Redesigning a minibinder against the gliding motility lipoprotein GldH

Target, GldH from a Flavobacteriales bacterium: MKLSDGILIFVLVFISCDNNIVFDDYKTFENQTWSADSSVIFSYSVIDTTSQNQLVIKVRHTTNYMFQNLFLFVKTEKTDTLELLLANKEGEWLGNGIGDVREVELVYRKDKVFAKKEDFTFEIEQAMRYGQFEKIQHLNNIKAIGLSIQKQND

Starting binder, 66 residues: MTDEEILKLFVEELKENPNPKLVVKIRKFLKDNPELRKRFVELLEEDEDAKQFAIVFTEEGFKEFQ

The two are predicted to dock like this:
Amino acid sequence: MKLSDGILIFVLVFISCDNNIVFDDYKTFENQTWSADSSVIFSYSVIDTTSQNQLVIKVRHTTNYMFQNLFLFVKTEKTDTLELLLANKEGEWLGNGIGDVREVELVYRKDKVFAKKEDFTFEIEQAMRYGQFEKIQHLNNIKAIGLSIQKQND
Amino acid sequence: MTDEEILKLFVEELKENPNPKLVVKIRKFLKDNPELRKRFVELLEEDEDAKQFAIVFTEEGFKEFQ
């Protein structure tokens, strides 16, 4: 008896504690290039109008992405400008992954209750600018942008 | 090695494996030398396979990443 028996049971318990994901989708960019003129729209058909949810933005990028950050415009009922960090100041990747792809997650919103059974629209576009003025028209090495909506009541 | 030779090596490194760690390394080499930075941008723009990297090393971008 047994550390090994305890470890196995512990691992199984963690597996059963998954979040309640009610929406999870990605847009994959052709040639890993995200145009500044191309917004991505996710539409979630609301069923549960009482639970609190969190909205999680996911970014998949290659290890050849050469900026430390990614600016995003996000439009729901209002418009936000976000800065997502993909690498630290030393240029080391913050995202998860093996090989030449990393995924970074940002909890954009917590405690969101969808008050009506209607479509919820989440629009997102890259807002990368080099310096103060010049936007990056074709942002390379971004493989995908995603939205996950997760029920919080645990 | 001369500065010119070092810059040409950086161009080849960027073409082989662009990444932010290499960008940070190159920026440290270029720091506080506007003539060297200008020359590096010229070398990047002259190379069809490297010109996409020039925007990261322009004067505007250099200020932004400090």
């Amino acid at each position: 008896m047994k550390l090994s028996d305890g470890i196995l049971i512990f691992v199984l318990v963690f597996i059963s504690c998954d979040n309640n994901i009610v929406f999870d989708d990605y847009k994959t960019f052709e040639n890993q290039t995200w145009s500044a003129d191309s917004s991505v729209i996710f539409s979630y058909s609301v069923i549960d109008t009482t639970s609190q949810n969190q909205l999680v933005i996911k970014v998949r990028h290659t290890t050849n992405y050469m900026f430390q950050n990614l600016f995003l415009f996000v439009k729901t009922e209002k418009t936000d400008t976000l800065e997502l960090l993909l690498a630290n100041k030393e240029g080391e990747w913050l995202g998860n992954g093996i090989g030449d792809v990393r995924e970074v997650e940002l909890v954009y919103r917590k405690d969101k209750v969808f008050a009506k059974k209607e479509d919820f629209t989440f629009e997102i576009e890259q807002a990368m600018r080099y310096g103060q003025f010049e936007k990056i028209q074709h942002l390379n090495n971004i493989k995908a942008i995603g939205l996950s909506i997760q029920k919080q009541n645990d | 090695m001369t500065d010119e030779e070092i810059l040409k090596l950086f161009v080849e490194e960027l073409k082989e494996n662009p990444n932010p760690k290499l960008v940070v390394k190159i920026r440290k080499f270029l720091k506080d030398n506007p003539e060297l930075r200008k020359r590096f941008v010229e070398l990047l723009e002259e190379d069809e396979d490297a010109k996409q990297f020039a925007i990261v090393f322009t004067e505007e971008g250099f200020k932004e990443f400090q």

The site on GldH lay mostly in loops. One stretch ran from T63 to Q68 and included the hydrophobic pair M66 and F67. A second held A87 and K89 through W93, and a third M128 through Q132, along with I136. Strands contributed N69 and N140.

All structures and changes in binding described here came from computation, not experiment. Every swap refers to a binder position, and each variant was built on the best design so far.

Variant 1. With V24K in helix 2 and F65S in the C-terminal tail, the binder scored below the starting design. Both swaps traded a hydrophobic side chain for a polar one, but neither design could be placed reliably on the target, so contacts could not explain the difference.

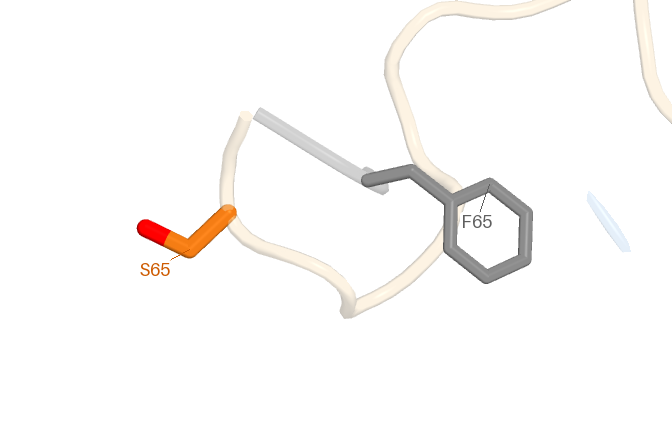
F65S, with the old binder laid onto the new pose, the old side chain gray and the new one orange; target residues, blue in close-ups, are too distant to be drawn. Dashes in these pictures mark polar contacts in a single prediction; the discussion ignores those that don't recur across predictions.

Variant 2. E64Y in helix 5, together with the adjacent F65L, scored far above the starting design, and both swaps were kept. The binder now took a well-defined position. Its Y64 lay against target Y130, G131 and Q132, and its L65 against target F67, R129 and Y130. An aromatic ring can rest on the exposed backbone around a glycine, and leucine suits aromatic neighbours, so either swap or both may have helped.

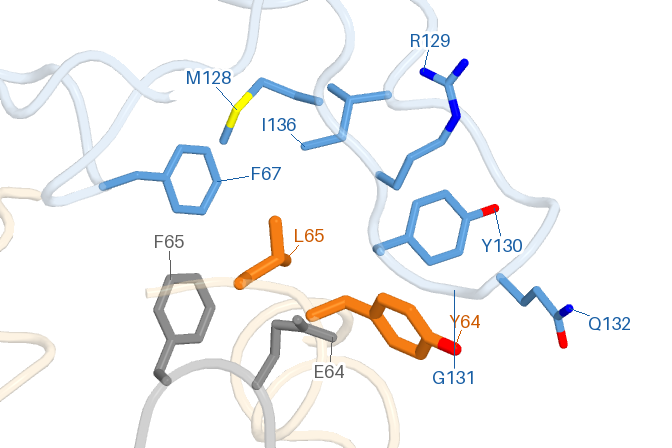
E64Y and F65L near target F67 and M128 through Q132, with the old binder laid onto the new pose.

Variant 3. V24L and E60V scored far below the best design so far. Binder V24 had only grazed target Q68 and K89 through G91, while E60, in helix 5, had brushed target Y130 and G131. With the swaps, no reliable pose remained. Such light contacts did little to explain so large a loss.

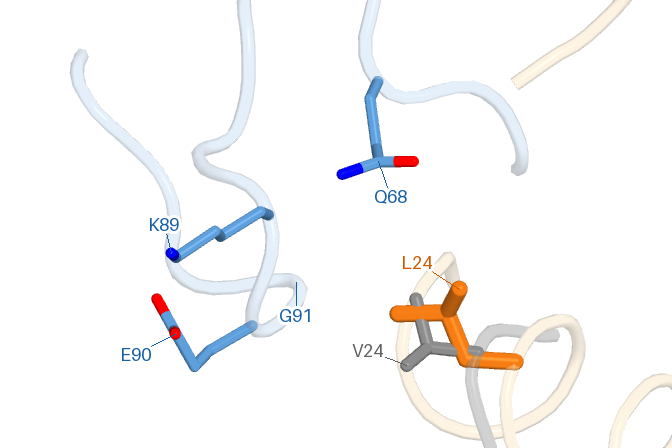
V24L beside target Q68, K89, E90 and G91.

Variant 4. Combining V41A in helix 3 with Y64E gave a design that scored below the best so far. Position 41 made no lasting target contact with either side chain. The restored glutamate at 64 gave up the tyrosine's contacts with target Y130 through Q132. Binder L65 also lost its packing against target F67 and Y130, and binder Q66 its backbone hydrogen bond with target Q68, suggesting that the ring helped seat the whole tail.

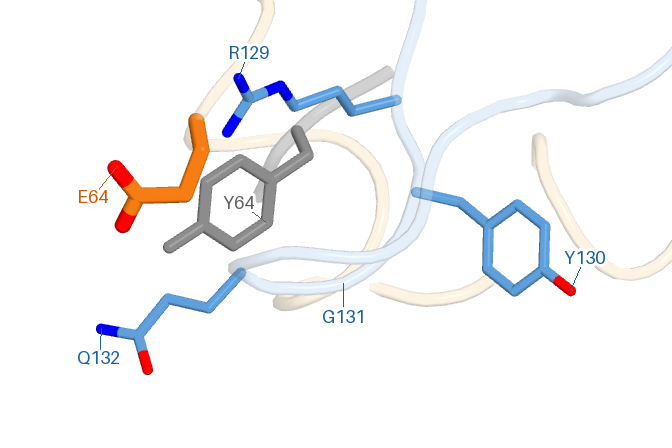
Y64E with target R129, Y130, G131 and Q132.

Variant 5. A pair of swaps to arginine, K21R and E60R, scored far below the best design so far. Binder K21, in helix 2, had sat at the edge of target E90 and G91, and E60 at the edge of target Y130 and G131. The variant could not be positioned with confidence. K21R preserved a charge and E60R reversed one, making the latter the likelier cause, though it was not tested alone.

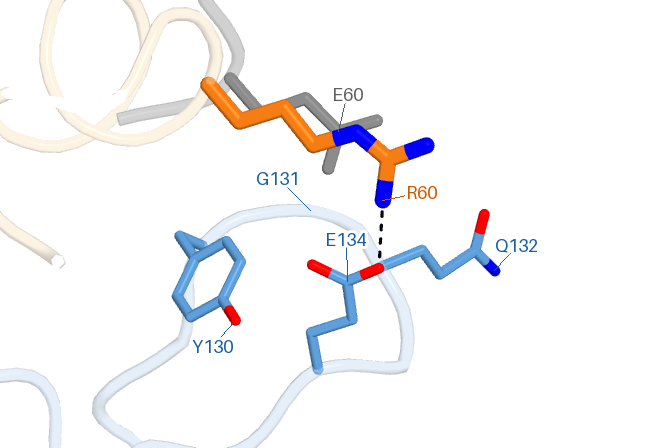
E60R near target Y130, G131, Q132 and E134.

Variant 6. With Y64L and L65I, the binder scored far below the best design so far. The old pair had covered target F67 and R129 through Q132, whereas the new pair left the pose uncertain. Hydrophobicity alone was apparently not enough: leucine lacks tyrosine's flat ring, and isoleucine branches closer to the backbone than leucine does.

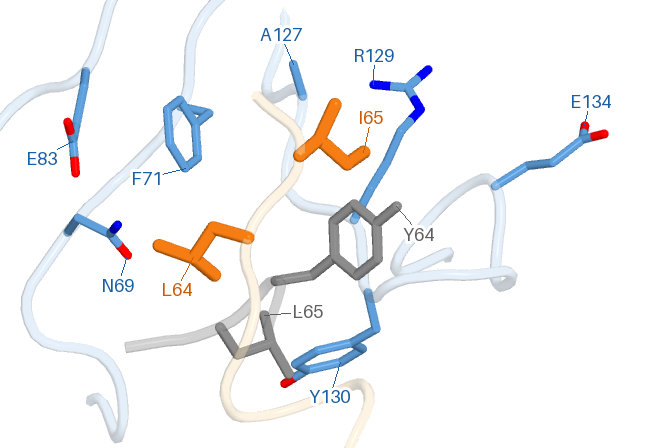
Y64L and L65I with target residues including N69, F71, R129 and Y130.

Variant 7. The single swap P20L, in helix 2, scored below the best design so far. Proline had nestled against target M66, G91 and W93. Leucine kept those partners and added F67 and Q68, while binder V23 came against target M66. The extra contacts did not improve predicted binding, perhaps because proline's compact, rigid ring shaped the start of the helix better.

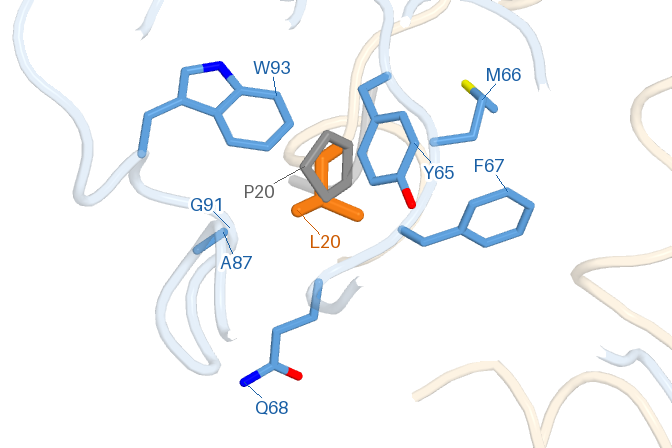
P20L among target M66, F67, Q68, G91 and W93.

Variant 8. K21E paired with E60R scored far below the best design so far. The faint contacts of K21 with target E90 and G91, and of E60 with target Y130 and G131, gave way to an unresolved pose. A glutamate at 21 might have been repelled by target E90. However, E60R had now fared badly alongside either charge at 21, which pointed to the shared swap without proving it responsible.

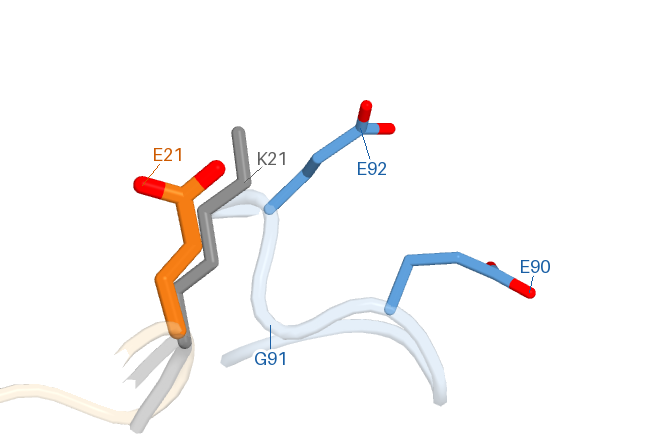
K21E beside target E90, G91 and E92.

Variant 9. L9E, in helix 1, scored above the best design so far and was carried forward. Neither leucine nor glutamate touched the target consistently. Elsewhere, binder V23 gained packing against target M66, and binder Q52 a hydrogen bond to target N140. The benefit was presumably indirect, perhaps a small adjustment in how the helices sat together.

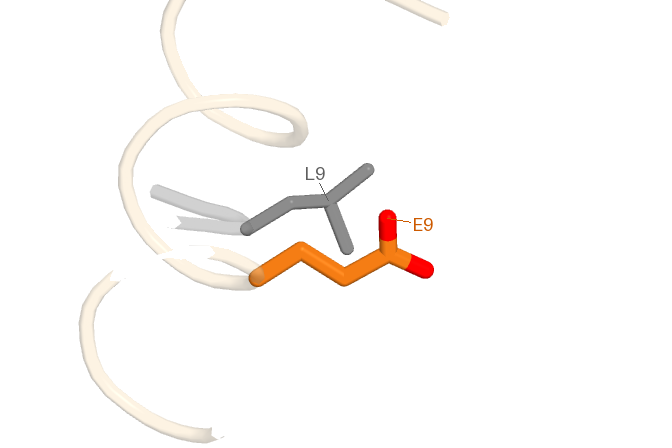
L9E, with no target residue near enough to be drawn.

Variant 10. A design carrying N17G and Q66Y scored far below the best so far. Binder N17, in the loop after helix 1, had hydrogen-bonded to target N64, and binder Q66 had lain against target Q68 with their backbones hydrogen-bonded. The variant had no dependable placement. Glycine may have loosened the loop, or the bulky tyrosine may have disturbed the tail.

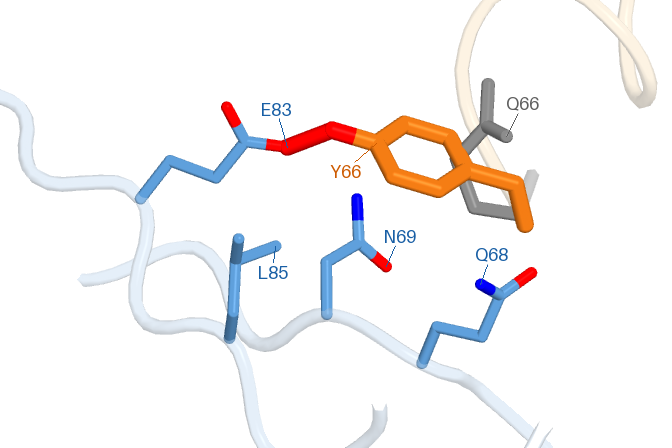
Q66Y with target Q68, N69, E83 and L85.

Variant 11. L14A and N17P together scored far below the best design so far. Binder L14, in helix 1, had only skimmed target M66, while N17 had bonded to target N64. Afterwards the pose was uncertain. Proline restricts the backbone and cannot donate a hydrogen bond, and alanine may have weakened the binder's own packing, so either could have been at fault.

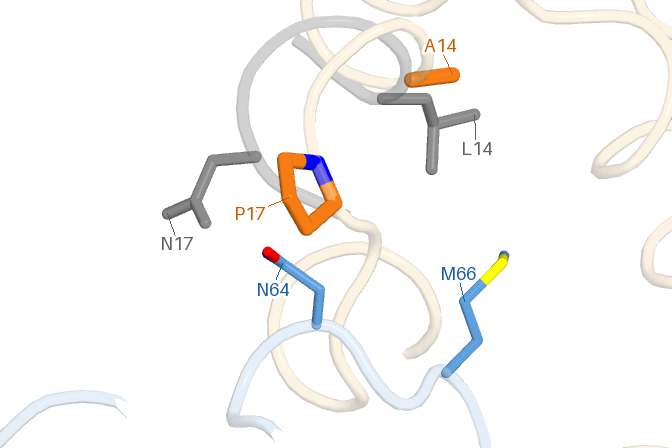
L14A and N17P near target N64 and M66, with the variant laid onto the earlier design's pose.

Variant 12. With two tryptophans, P20W and V24W, the binder scored far below the best design so far. W20 retained proline's partners, reached target F67, Q68 and A87, and formed a backbone hydrogen bond with target Y65. W24 merely brushed target K89. Meanwhile, binder Q52, I55 and V56 lost their respective contacts with target N140, I136 and M66. Added bulk on helix 2 may have levered helix 4 away.

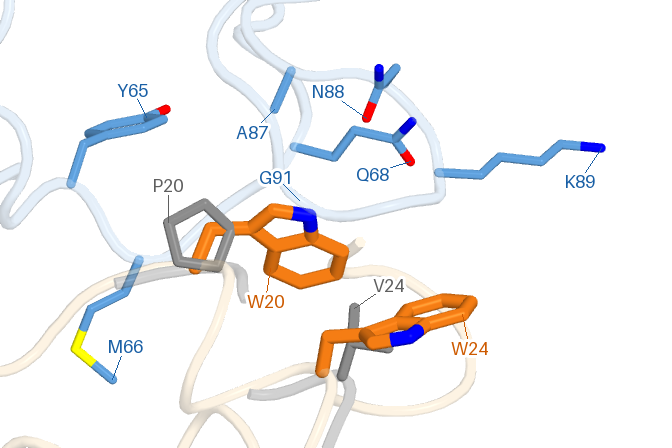
P20W and V24W with target residues including Y65, M66, Q68 and K89.

Variant 13. Y64A on its own scored far below the best design so far. The binder shifted, and in place of tyrosine's contacts with target Y130 through Q132, alanine met target F67 and M128 and made a backbone hydrogen bond to N69. Binder Q52, I55 and L65 lost their respective contacts with target N140, I136 and F67. This isolated the value of the tyrosine, which seemed to hold the wider interface in register.

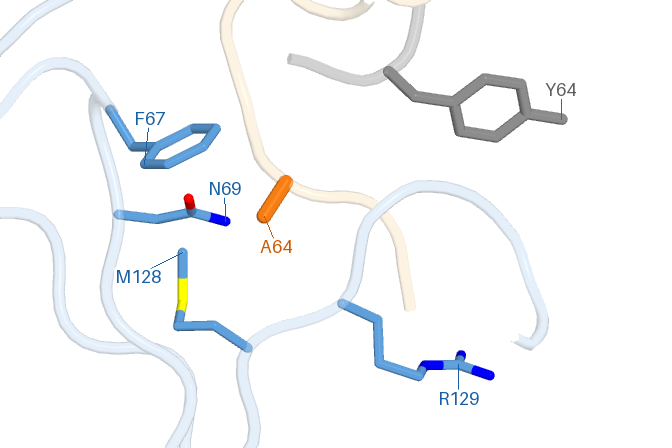
Y64A near target F67, N69, M128 and R129, with the old binder laid onto the new pose.

Variant 14. The loop swap P18T scored far below the best design so far. Proline had rested on target N64 and M66, with a backbone hydrogen bond to N64, but threonine left no convincing pose. The proline ring probably supplied both a nonpolar surface and the loop shape needed for that bond.

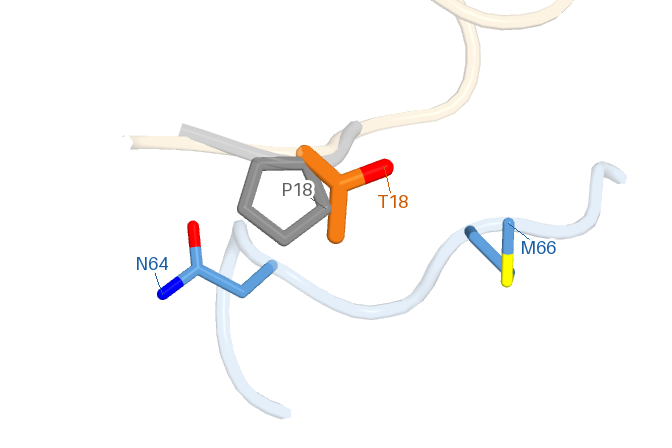
P18T beside target N64 and M66.

Variant 15. With V24I and, in helix 3, P34E, the binder scored above the best design so far, and both swaps were retained. Where valine had only grazed the target, isoleucine packed against target E90, and binder K21 gained contact with target E92. Position 34 had no stable target contact before or after. Isoleucine's extra carbon may have closed a small gap, although an indirect benefit from P34E could not be excluded. Leucine, lysine and tryptophan at 24 had all appeared in losing pairs, so size alone was no guide.

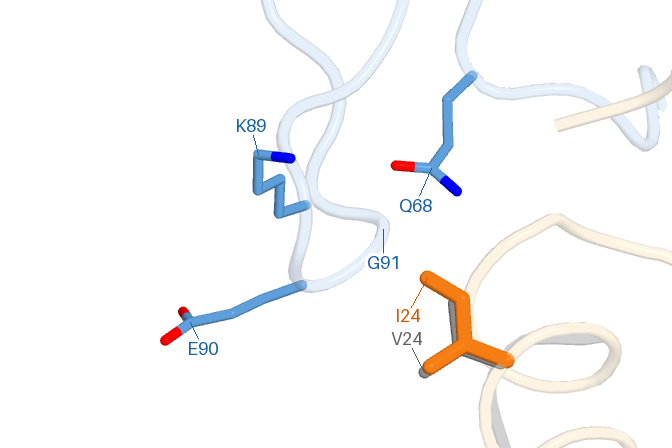
V24I with target Q68, K89, E90 and G91.

Variant 16. N17H, made with K51E in helix 4, scored below the best design so far. Histidine still hydrogen-bonded to target N64 and added packing on T63 and N64. However, binder P18 lost its backbone bond to target N64, and binder K21 its packing on target G91 and E92. The larger side chain may have displaced the loop. Position 51 made no persistent target contact in either form, but its charge reversal could also have mattered.

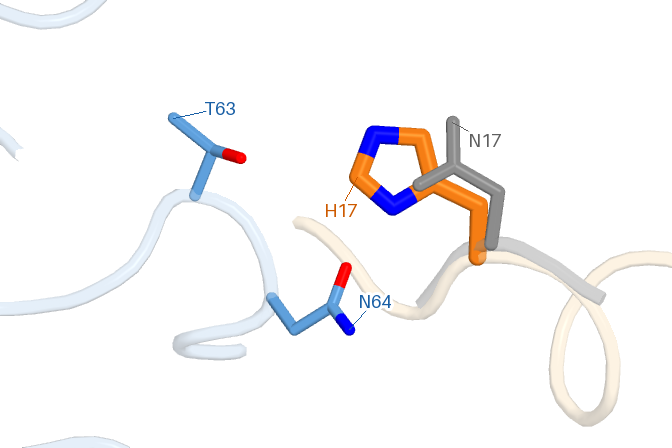
N17H next to target T63 and N64.

Variant 17. The binder with D49E in a loop and V56A in helix 4 scored below the best design so far. Neither acid at 49 engaged the target steadily. Valine had pressed against target M66 and F67, which alanine hardly reached. Binder E60 gained packing on target G131, but P18 lost its contact with target M66, and K21 with target E92. Poorer coverage of the hydrophobic pair was the likelier explanation.

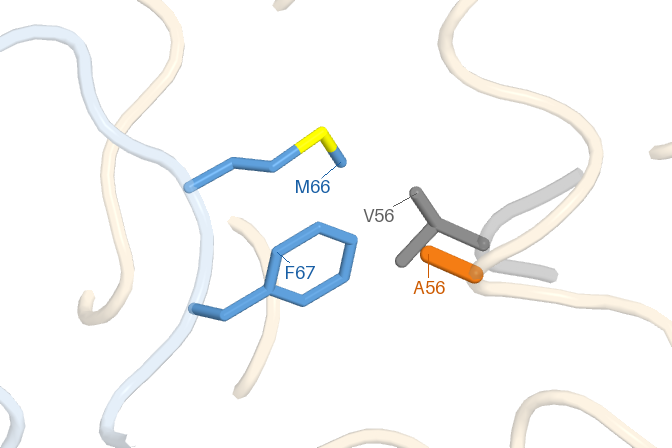
V56A beside target M66 and F67.

The best design overall was variant 15, which carried L9E, V24I, P34E, E64Y and F65L. It scored far above the start and had a confidently predicted interface.

Final binder: MTDEEILKEFVEELKENPNPKLVIKIRKFLKDNEELRKRFVELLEEDEDAKQFAIVFTEEGFKYLQ

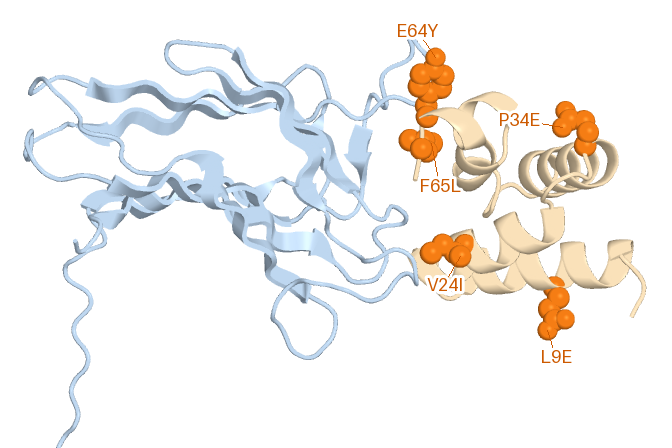
The final complex, with the target pale blue, the binder pale orange and side chains that differ from the start as orange spheres.

The predictions favored a binder that surrounded target M66 and F67 with moderately sized nonpolar groups. Binder P18, P20, V23, F53 and V56 covered M66, while V56 and L65 covered F67. At the target loop around Y130, they favored tyrosine at binder position 64, supported by L65 and I55, with the backbone of binder Q66 bonded to target Q68 nearby.

Along the rest of the site, the preferred arrangement was a small polar N17 and a rigid P18, both bonded to target N64, a compact P20 against target G91 and W93, and K21 and I24 along target E90 through E92. Glutamate was favored over leucine at position 9, outside the interface.

The clearest changes to avoid were the tested replacements of Y64, P18 and P20, each of which weakened predicted binding on its own. Paired swaps argued, less directly, against replacing N17 or E60, shrinking V56, or crowding helix 2 with large rings. Extra contacts at one position were a poor trade in these models when they came with losses elsewhere.